# Shaping a nanobody against a Marinococcus HIT family protein

The target is a Marinococcus protein of the histidine triad (HIT) family, whose members typically bind nucleotides. Its site combines strands and loops with a few helical residues, presenting both hydrophobic and charged side chains. The binder is a 126-residue nanobody with three recognition loops, CDR1 to CDR3.

Target sequence, possibly a single domain: MMTSCVFCDWSLEPRQHVVIEHDTWAFLQLEEADRKGAVLEGAGVLIPKAHRETVFDLTPEEWHAMHALLQDVYQYMNDHYEPSGYTIGWNSGEIGGQHIRHAHMHVLPRYQDERLAGQGIRYMFKEGRNARALENHIRSLSYREDS

Starting nanobody: QVQLVESGGGSVQAGGSLRLSCAASGNVSSILDMGWFRQAPGKEREGVAALGTSGSYTYYADSVKGRFTVSLDNAKNTVYLQMNSLKPEDTALYYCAAAELSFLYYDFYEDFFDYWGQGTQVTVSA

Predicted structure:
Amino acid sequence: MMTSCVFCDWSLEPRQHVVIEHDTWAFLQLEEADRKGAVLEGAGVLIPKAHRETVFDLTPEEWHAMHALLQDVYQYMNDHYEPSGYTIGWNSGEIGGQHIRHAHMHVLPRYQDERLAGQGIRYMFKEGRNARALENHIRSLSYREDS
Amino acid sequence: QVQLVESGGGSVQAGGSLRLSCAASGNVSSILDMGWFRQAPGKEREGVAALGTSGSYTYYADSVKGRFTVSLDNAKNTVYLQMNSLKPEDTALYYCAAAELSFLYYDFYEDFFDYWGQGTQVTVSA
Repeated sequence: MMTSCVFCDWSLEPRQHVVIEHDTWAFLQLEEADRKGAVLEGAGVLIPKAHRETVFDLTPEEWHAMHALLQDVYQYMNDHYEPSGYTIGWNSGEIGGQHIRHAHMHVLPRYQDERLAGQGIRYMFKEGRNARALENHIRSLSYREDS
Repeated sequence: QVQLVESGGGSVQAGGSLRLSCAASGNVSSILDMGWFRQAPGKEREGVAALGTSGSYTYYADSVKGRFTVSLDNAKNTVYLQMNSLKPEDTALYYCAAAELSFLYYDFYEDFFDYWGQGTQVTVSA
């Protein structure tokens, strides 16, 4: 039996730390995210302990249990980082930006003084005018934005 | 400041192999991730493969999984991309990139890479 999943065997990456552990879930951070002033300061991931490849593979029981961990993460984040808000989400599949094939929910504390303060999940897609390259629609979508 | 110099590009027929190298110099101790991106004519640059300099994790795009292998020689500060079973759609300019942020939990997204090489051309003929 072989495995190379850092979310199944947490010791595989010595820079990752288990911050909060529940029965079927854990909240993990990388060491560099805990430094004051780091890019994505305080960011971490909630992971199911069972190896589910994407968020869509979570069981209803796992989904229900995640809520309790997220509340503990909220308390922890407020106590340790005092953020002004949060961006929370999943990437699913390579096209959606998922690079580790073990489901993980990002929790990104957000701060008033960060460069992109106030920009949410959709920001980069709108800035880049992220449209599909459908052949019959490309001509109408390729003009410059006027605003 | 970190400088990256790629080599090993060239022309090969479909089914062939190439090995790319990227030598890093300068303040290399600050680098946590290294990887490879590629850009085909008329397309956006895309991530191909990456690894953590700790040696504990790698990433591969689905389109290259099983065919490409990324590796690192820490003594030489050189990352390699072994490309096997090459296809015409692998034709692209291949860039080495390095980051001072670990992407272990985060998306393999080019805007997080701090340093870039000038690229080496790979051409795969049918």

All structures and outcomes here come from computational modelling, and none is measured. Numbering runs sequentially along each chain rather than following an antibody scheme. Every replacement is made in the binder, and each mutant is compared with the working design, the best so far.

## The middle of CDR3, and CDR2

The binder's Y105, in CDR3, nestles against target F7, L28, Q29, L30 and V45 and hydrogen-bonds to target Q16. Is the Y105L mutant predicted to bind more strongly or more weakly than the working design?

Prediction: Much more weakly. The model finds no reliable placement for the binder. Leucine is hydrophobic, but probably cannot substitute for tyrosine's broad ring and hydroxyl.

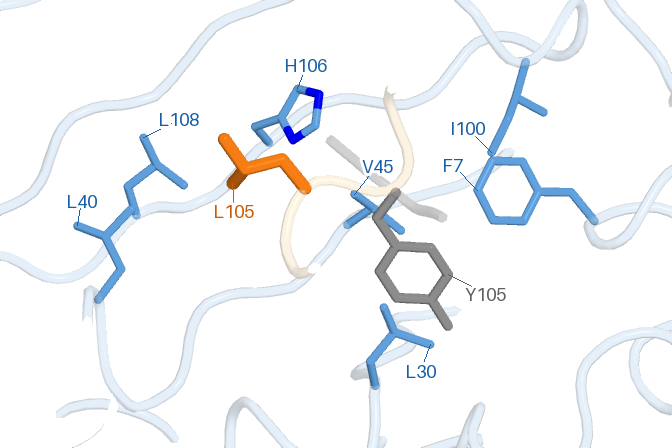
Y105L near target F7, L30 and V45, with the old side chain gray, the new one orange and target residues blue. Throughout, dashed lines are the polar contacts of just the one model drawn; the text counts only contacts that most of the models share.

The binder's L101, also in CDR3, only grazes target V39. Is modelled binding worse or better with L101I?

Prediction: Neither; it is essentially unchanged. Isoleucine sits more snugly against V39, and binder T53 gains a hydrogen bond to target R15, yet the two isomers seem to serve equally well. The starting design stays.

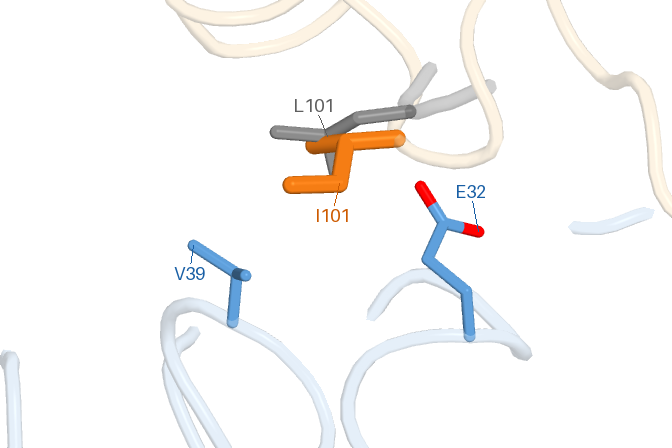
L101I beside target E32 and V39.

In CDR2, the binder's Y57 hydrogen-bonds to target R15, while S102 in CDR3 brushes target L30 and E32. Is predicted binding impaired by Y57N+S102H?

Prediction: Yes, severely. No dependable complex emerges. Asparagine may be too short to reach R15, or histidine too bulky for serine's place, but this mutant cannot separate the two.

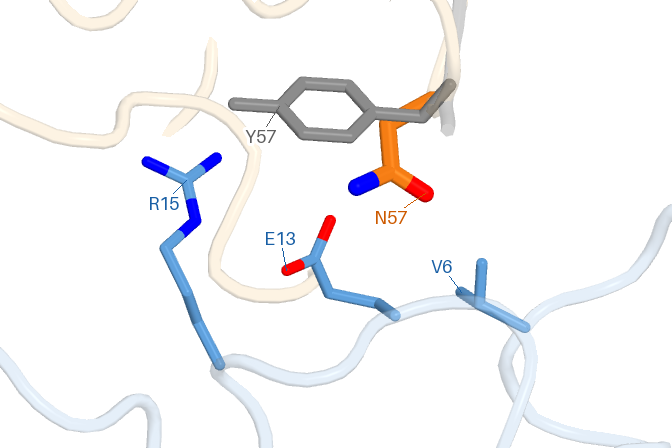
Y57N, overlaid on the working design's pose, near target V6, E13 and R15.

Binder S102, with its light touch on target L30 and E32, now changes alone. Does S102T improve the binder in the model?

Prediction: It appears not; little changes. Threonine rests against L30, so there seems to be room for an extra methyl group but little reward for it. Serine stays.

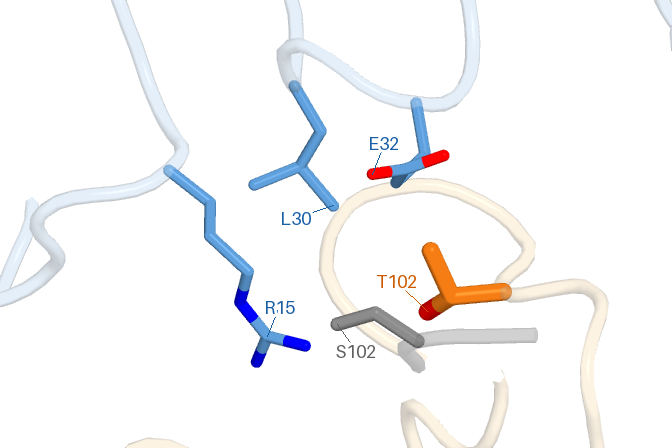
S102T near target R15, L30 and E32.

The binder's L104, in CDR3, lies against target V6, E13, L30 and I100. Would L104Y be predicted to engage the target better than the working design?

Prediction: No; neither binds better. The binder shifts, and the tyrosine meets target H99 and I100. Binder T53 takes over from Y57 in bonding to target R15. Binder Y106 gains packing and a hydrogen bond to the backbone of target L30, while binder Y105 loses target L28 and Q29. Gains and losses probably cancel, and leucine stays.

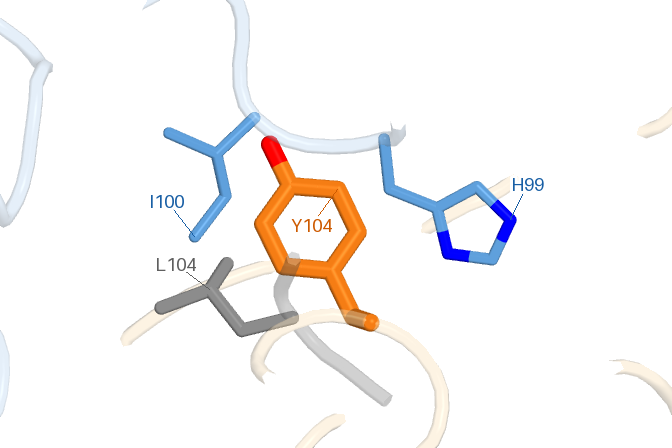
L104Y beside target H99 and I100, with the old binder overlaid on the new pose.

Binder Y105 fills its pocket around target F7, L30 and V45 and bonds to target Q16. Is Y105W expected to make a stronger binder or a weaker one?

Prediction: A weaker one. Its placement is uncertain, though the loss is smaller than with leucine. An aromatic ring may preserve some of the fit, but tryptophan is larger and lacks the hydroxyl.

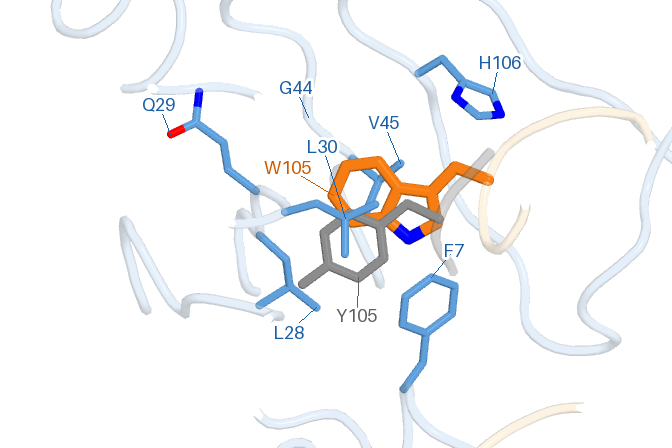
Y105W among target F7, L28, L30 and V45.

Methionine offers a flexible alternative to binder Y105 against target L28, L30 and V45. Is computed binding worse or better with Y105M?

Prediction: Far worse. The binder has no convincing pose. Flexibility apparently does not make up for the flat ring and its bond to target Q16.

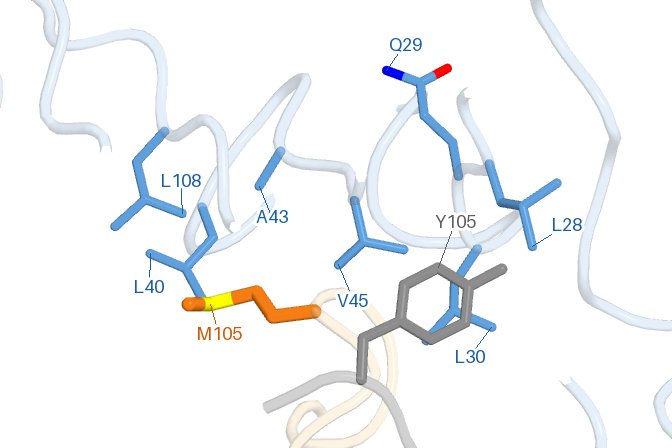
Y105M, overlaid on the working design's pose, near target L28, L30 and V45.

Binder Y105 also has a polar partner, target Q16, and glutamine can form hydrogen bonds. Is predicted binding impaired by Y105Q?

Prediction: Yes, greatly. The model cannot settle on a complex. An amide probably offers too little surface to the hydrophobic pocket walls. The starting design remains the working design.

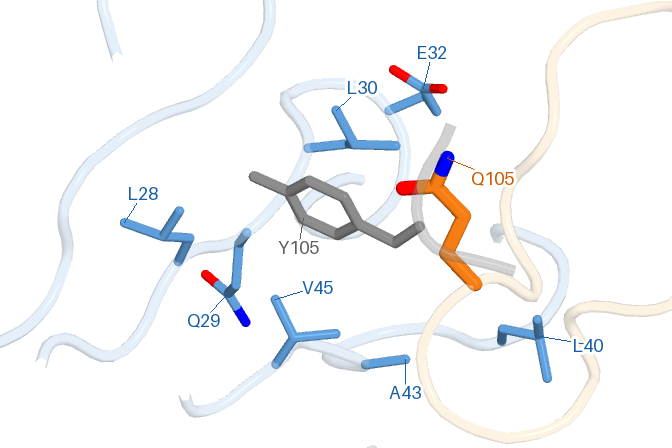
Y105Q, overlaid on the working design's pose, near target L28, Q29 and L30.

## The flanks of CDR3, and CDR1

The binder's D107 hydrogen-bonds to target N91 and touches target G97 and H99, while binder L101 skims target V39. Does L101I+D107N improve the binder in the model?

Prediction: It appears so. Binder I101 leans on V39, N107 keeps only the G97 contact, and binder E100 gains a backbone hydrogen bond to target R35. Since L101I alone makes no difference, D107N is the likelier cause, alone or through the pairing. Its reduced contacts do not explain the gain, though a neutral amide may be easier to bury than a carboxylate. Both replacements enter the working design.

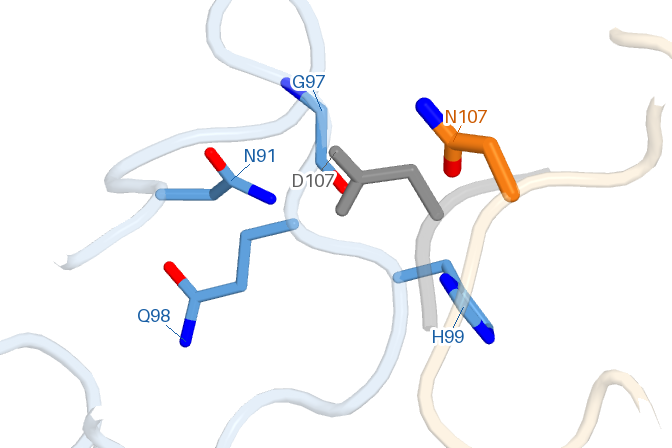
D107N near target N91, G97 and H99.

The binder's F103, in CDR3, makes only glancing contact with target H99. Would F103L be preferred over the working design for predicted binding?

Prediction: Yes, it binds better. Leucine is just as marginal against H99, and the changes lie elsewhere. Binder F112 meets target G128 and binder D114 forms a salt bridge with target R129, although binder D111 approaches the like-charged target E127. Backbone hydrogen bonds from binder L32 to target R15 and from binder E100 to target R35 disappear. The smaller side chain may let the loop settle differently. F103L is kept.

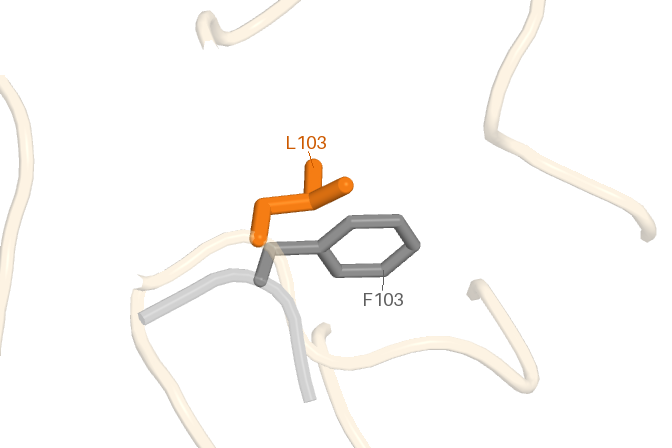
F103L, with no target residue close enough to be drawn.

In CDR1, the binder's L32 rests on target R15 and E32. Is L32R expected to make a stronger binder or a weaker one?

Prediction: A stronger one. Arginine keeps both contacts and adds salt bridges to target E31 and E32, which probably outweigh its closeness to the positive target R15 and R35. Elsewhere, binder S54, E100 and F112 gain contacts with target R15, R35 and V39, respectively. Some packing by binder S56 and L104 is lost, as is the salt bridge from binder D114. L32R joins the working design.

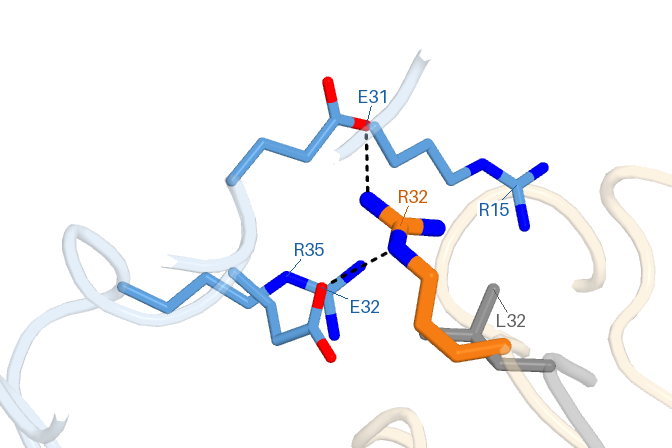
L32R among target R15, E31, E32 and R35.

Binder D114, near the end of CDR3, now has no persistent partner on the target. Is modelled binding worse or better with D114L?

Prediction: Better. Leucine has no persistent partner either, so contacts do not explain the result. Removing a negative charge or altering the loop's shape might contribute. D114L is carried forward.

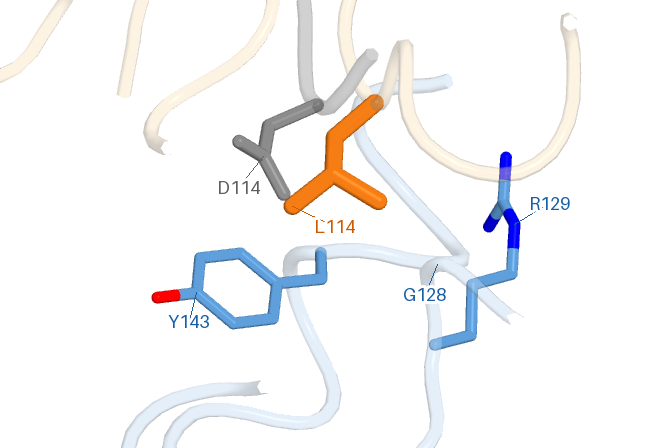
D114L near target G128, R129 and Y143.

The binder's I31, in CDR1, just reaches target R15, and binder I101 now lies against target E32 and L40. Is predicted binding impaired by I31F+I101L?

Prediction: No, it is preserved. Both new side chains make the same contacts as the old, though binder F112 loses target L40. Both positions seem tolerant of these hydrophobic swaps, and the working design stays as it is.

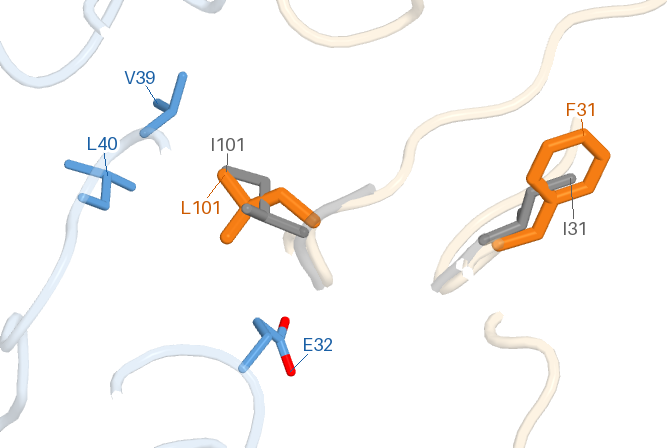
I31F+I101L, with target E32, V39 and L40.

Binder R32 forms salt bridges with target E31 and E32, rests on target R15 and sits near target R35. Does R32Y improve the binder in the model?

Prediction: It appears not; binding worsens. Tyrosine contacts R15, E31 and E32 and hydrogen-bonds to E31, but the salt bridges are gone, along with a backbone hydrogen bond from binder S30 to target R35. Arginine outperforms both leucine and tyrosine, suggesting that its charge is what counts. It stays.

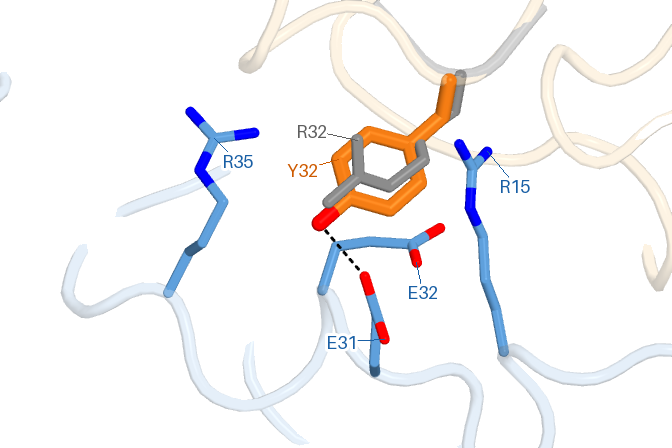
R32Y among target R15, E31, E32 and R35.

## CDR3 and the target's strands

In the working design, binder Y105 contacts target F7, Q29, L30 and V45 and bonds to target Q16, while binder Y115 has no lasting contact. Would Y105R+Y115L be predicted to engage the target better?

Prediction: No, the working design binds far better. The mutant cannot be placed reliably. A charge in the largely hydrophobic pocket is the likelier problem, although the effect of Y115L is not isolated.

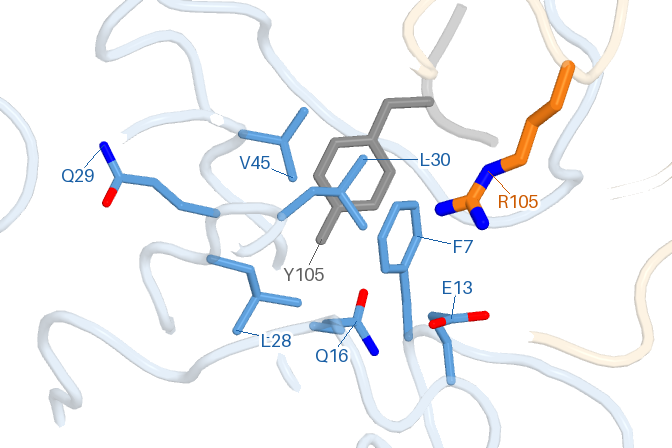
Y105R, overlaid on the working design's pose, near target F7, Q16, L30 and V45.

Asparagine is a compact polar alternative to binder Y105, which spans target F7, L30 and Q16. Is Y105N expected to make a stronger binder or a weaker one?

Prediction: A much weaker one. No trustworthy pose results. Asparagine is probably too short and polar to fill the pocket.

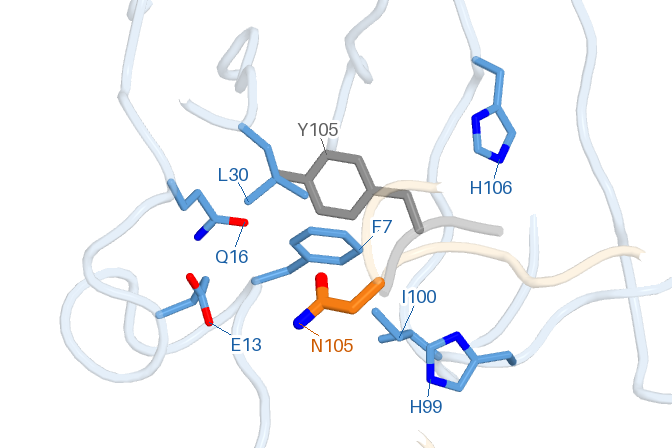
Y105N near target F7, Q16 and L30.

Binder F112 covers target V39 and L40, while binder Y105 occupies the pocket by target F7 and L30. Is computed binding worse or better with Y105L+F112S?

Prediction: Far worse. The binder's position is unresolved. Y105L alone causes a large loss in the starting design and could account for this, so the cost of F112S remains unknown.

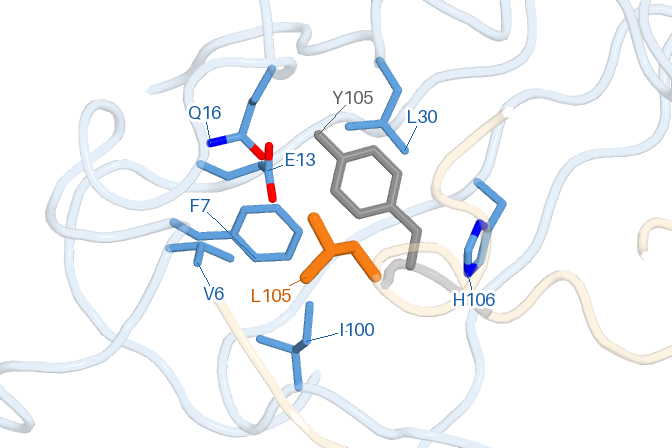
Y105L near target F7, Q16 and L30.

## What the target wants

The best design carries L32R+L101I+F103L+D107N+D114L. It has a confidently modelled interface and is predicted to bind far better than the starting nanobody.

Its sequence: QVQLVESGGGSVQAGGSLRLSCAASGNVSSIRDMGWFRQAPGKEREGVAALGTSGSYTYYADSVKGRFTVSLDNAKNTVYLQMNSLKPEDTALYYCAAAEISLLYYNFYEDFFLYWGQGTQVTVSA

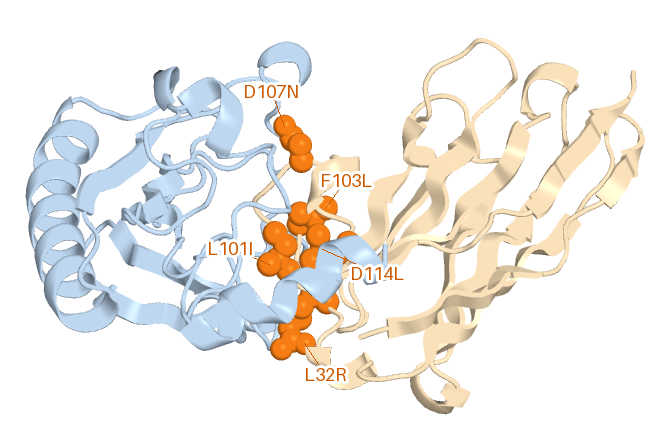
The whole final complex, with the target pale blue, the binder pale orange and side chains that differ from the start as orange spheres.

Above all, the predictions favor tyrosine at binder position 105, with its ring against target F7, Q29, L30 and V45 and a hydrogen bond to target Q16. They also favor arginine at binder position 32, opposite target E31 and E32.

Around these, binder I101, Y106 and F112 share target L40, and binder L104 meets target E13 and I100. In CDR2, T53 hydrogen-bonds to target R15, and S54 and S56 to target E13, though these three are never varied. The model accepts isoleucine or leucine at binder position 101, serine or threonine at 102, and leucine or tyrosine at 104. It prefers leucine at 103 and 114, for reasons that seem indirect, and probably asparagine at 107, which ends up bonded to target H99.

The predictions argue against smaller, larger or charged substitutes for binder Y105, against neutral residues in place of binder R32, and against the pair Y57N+S102H.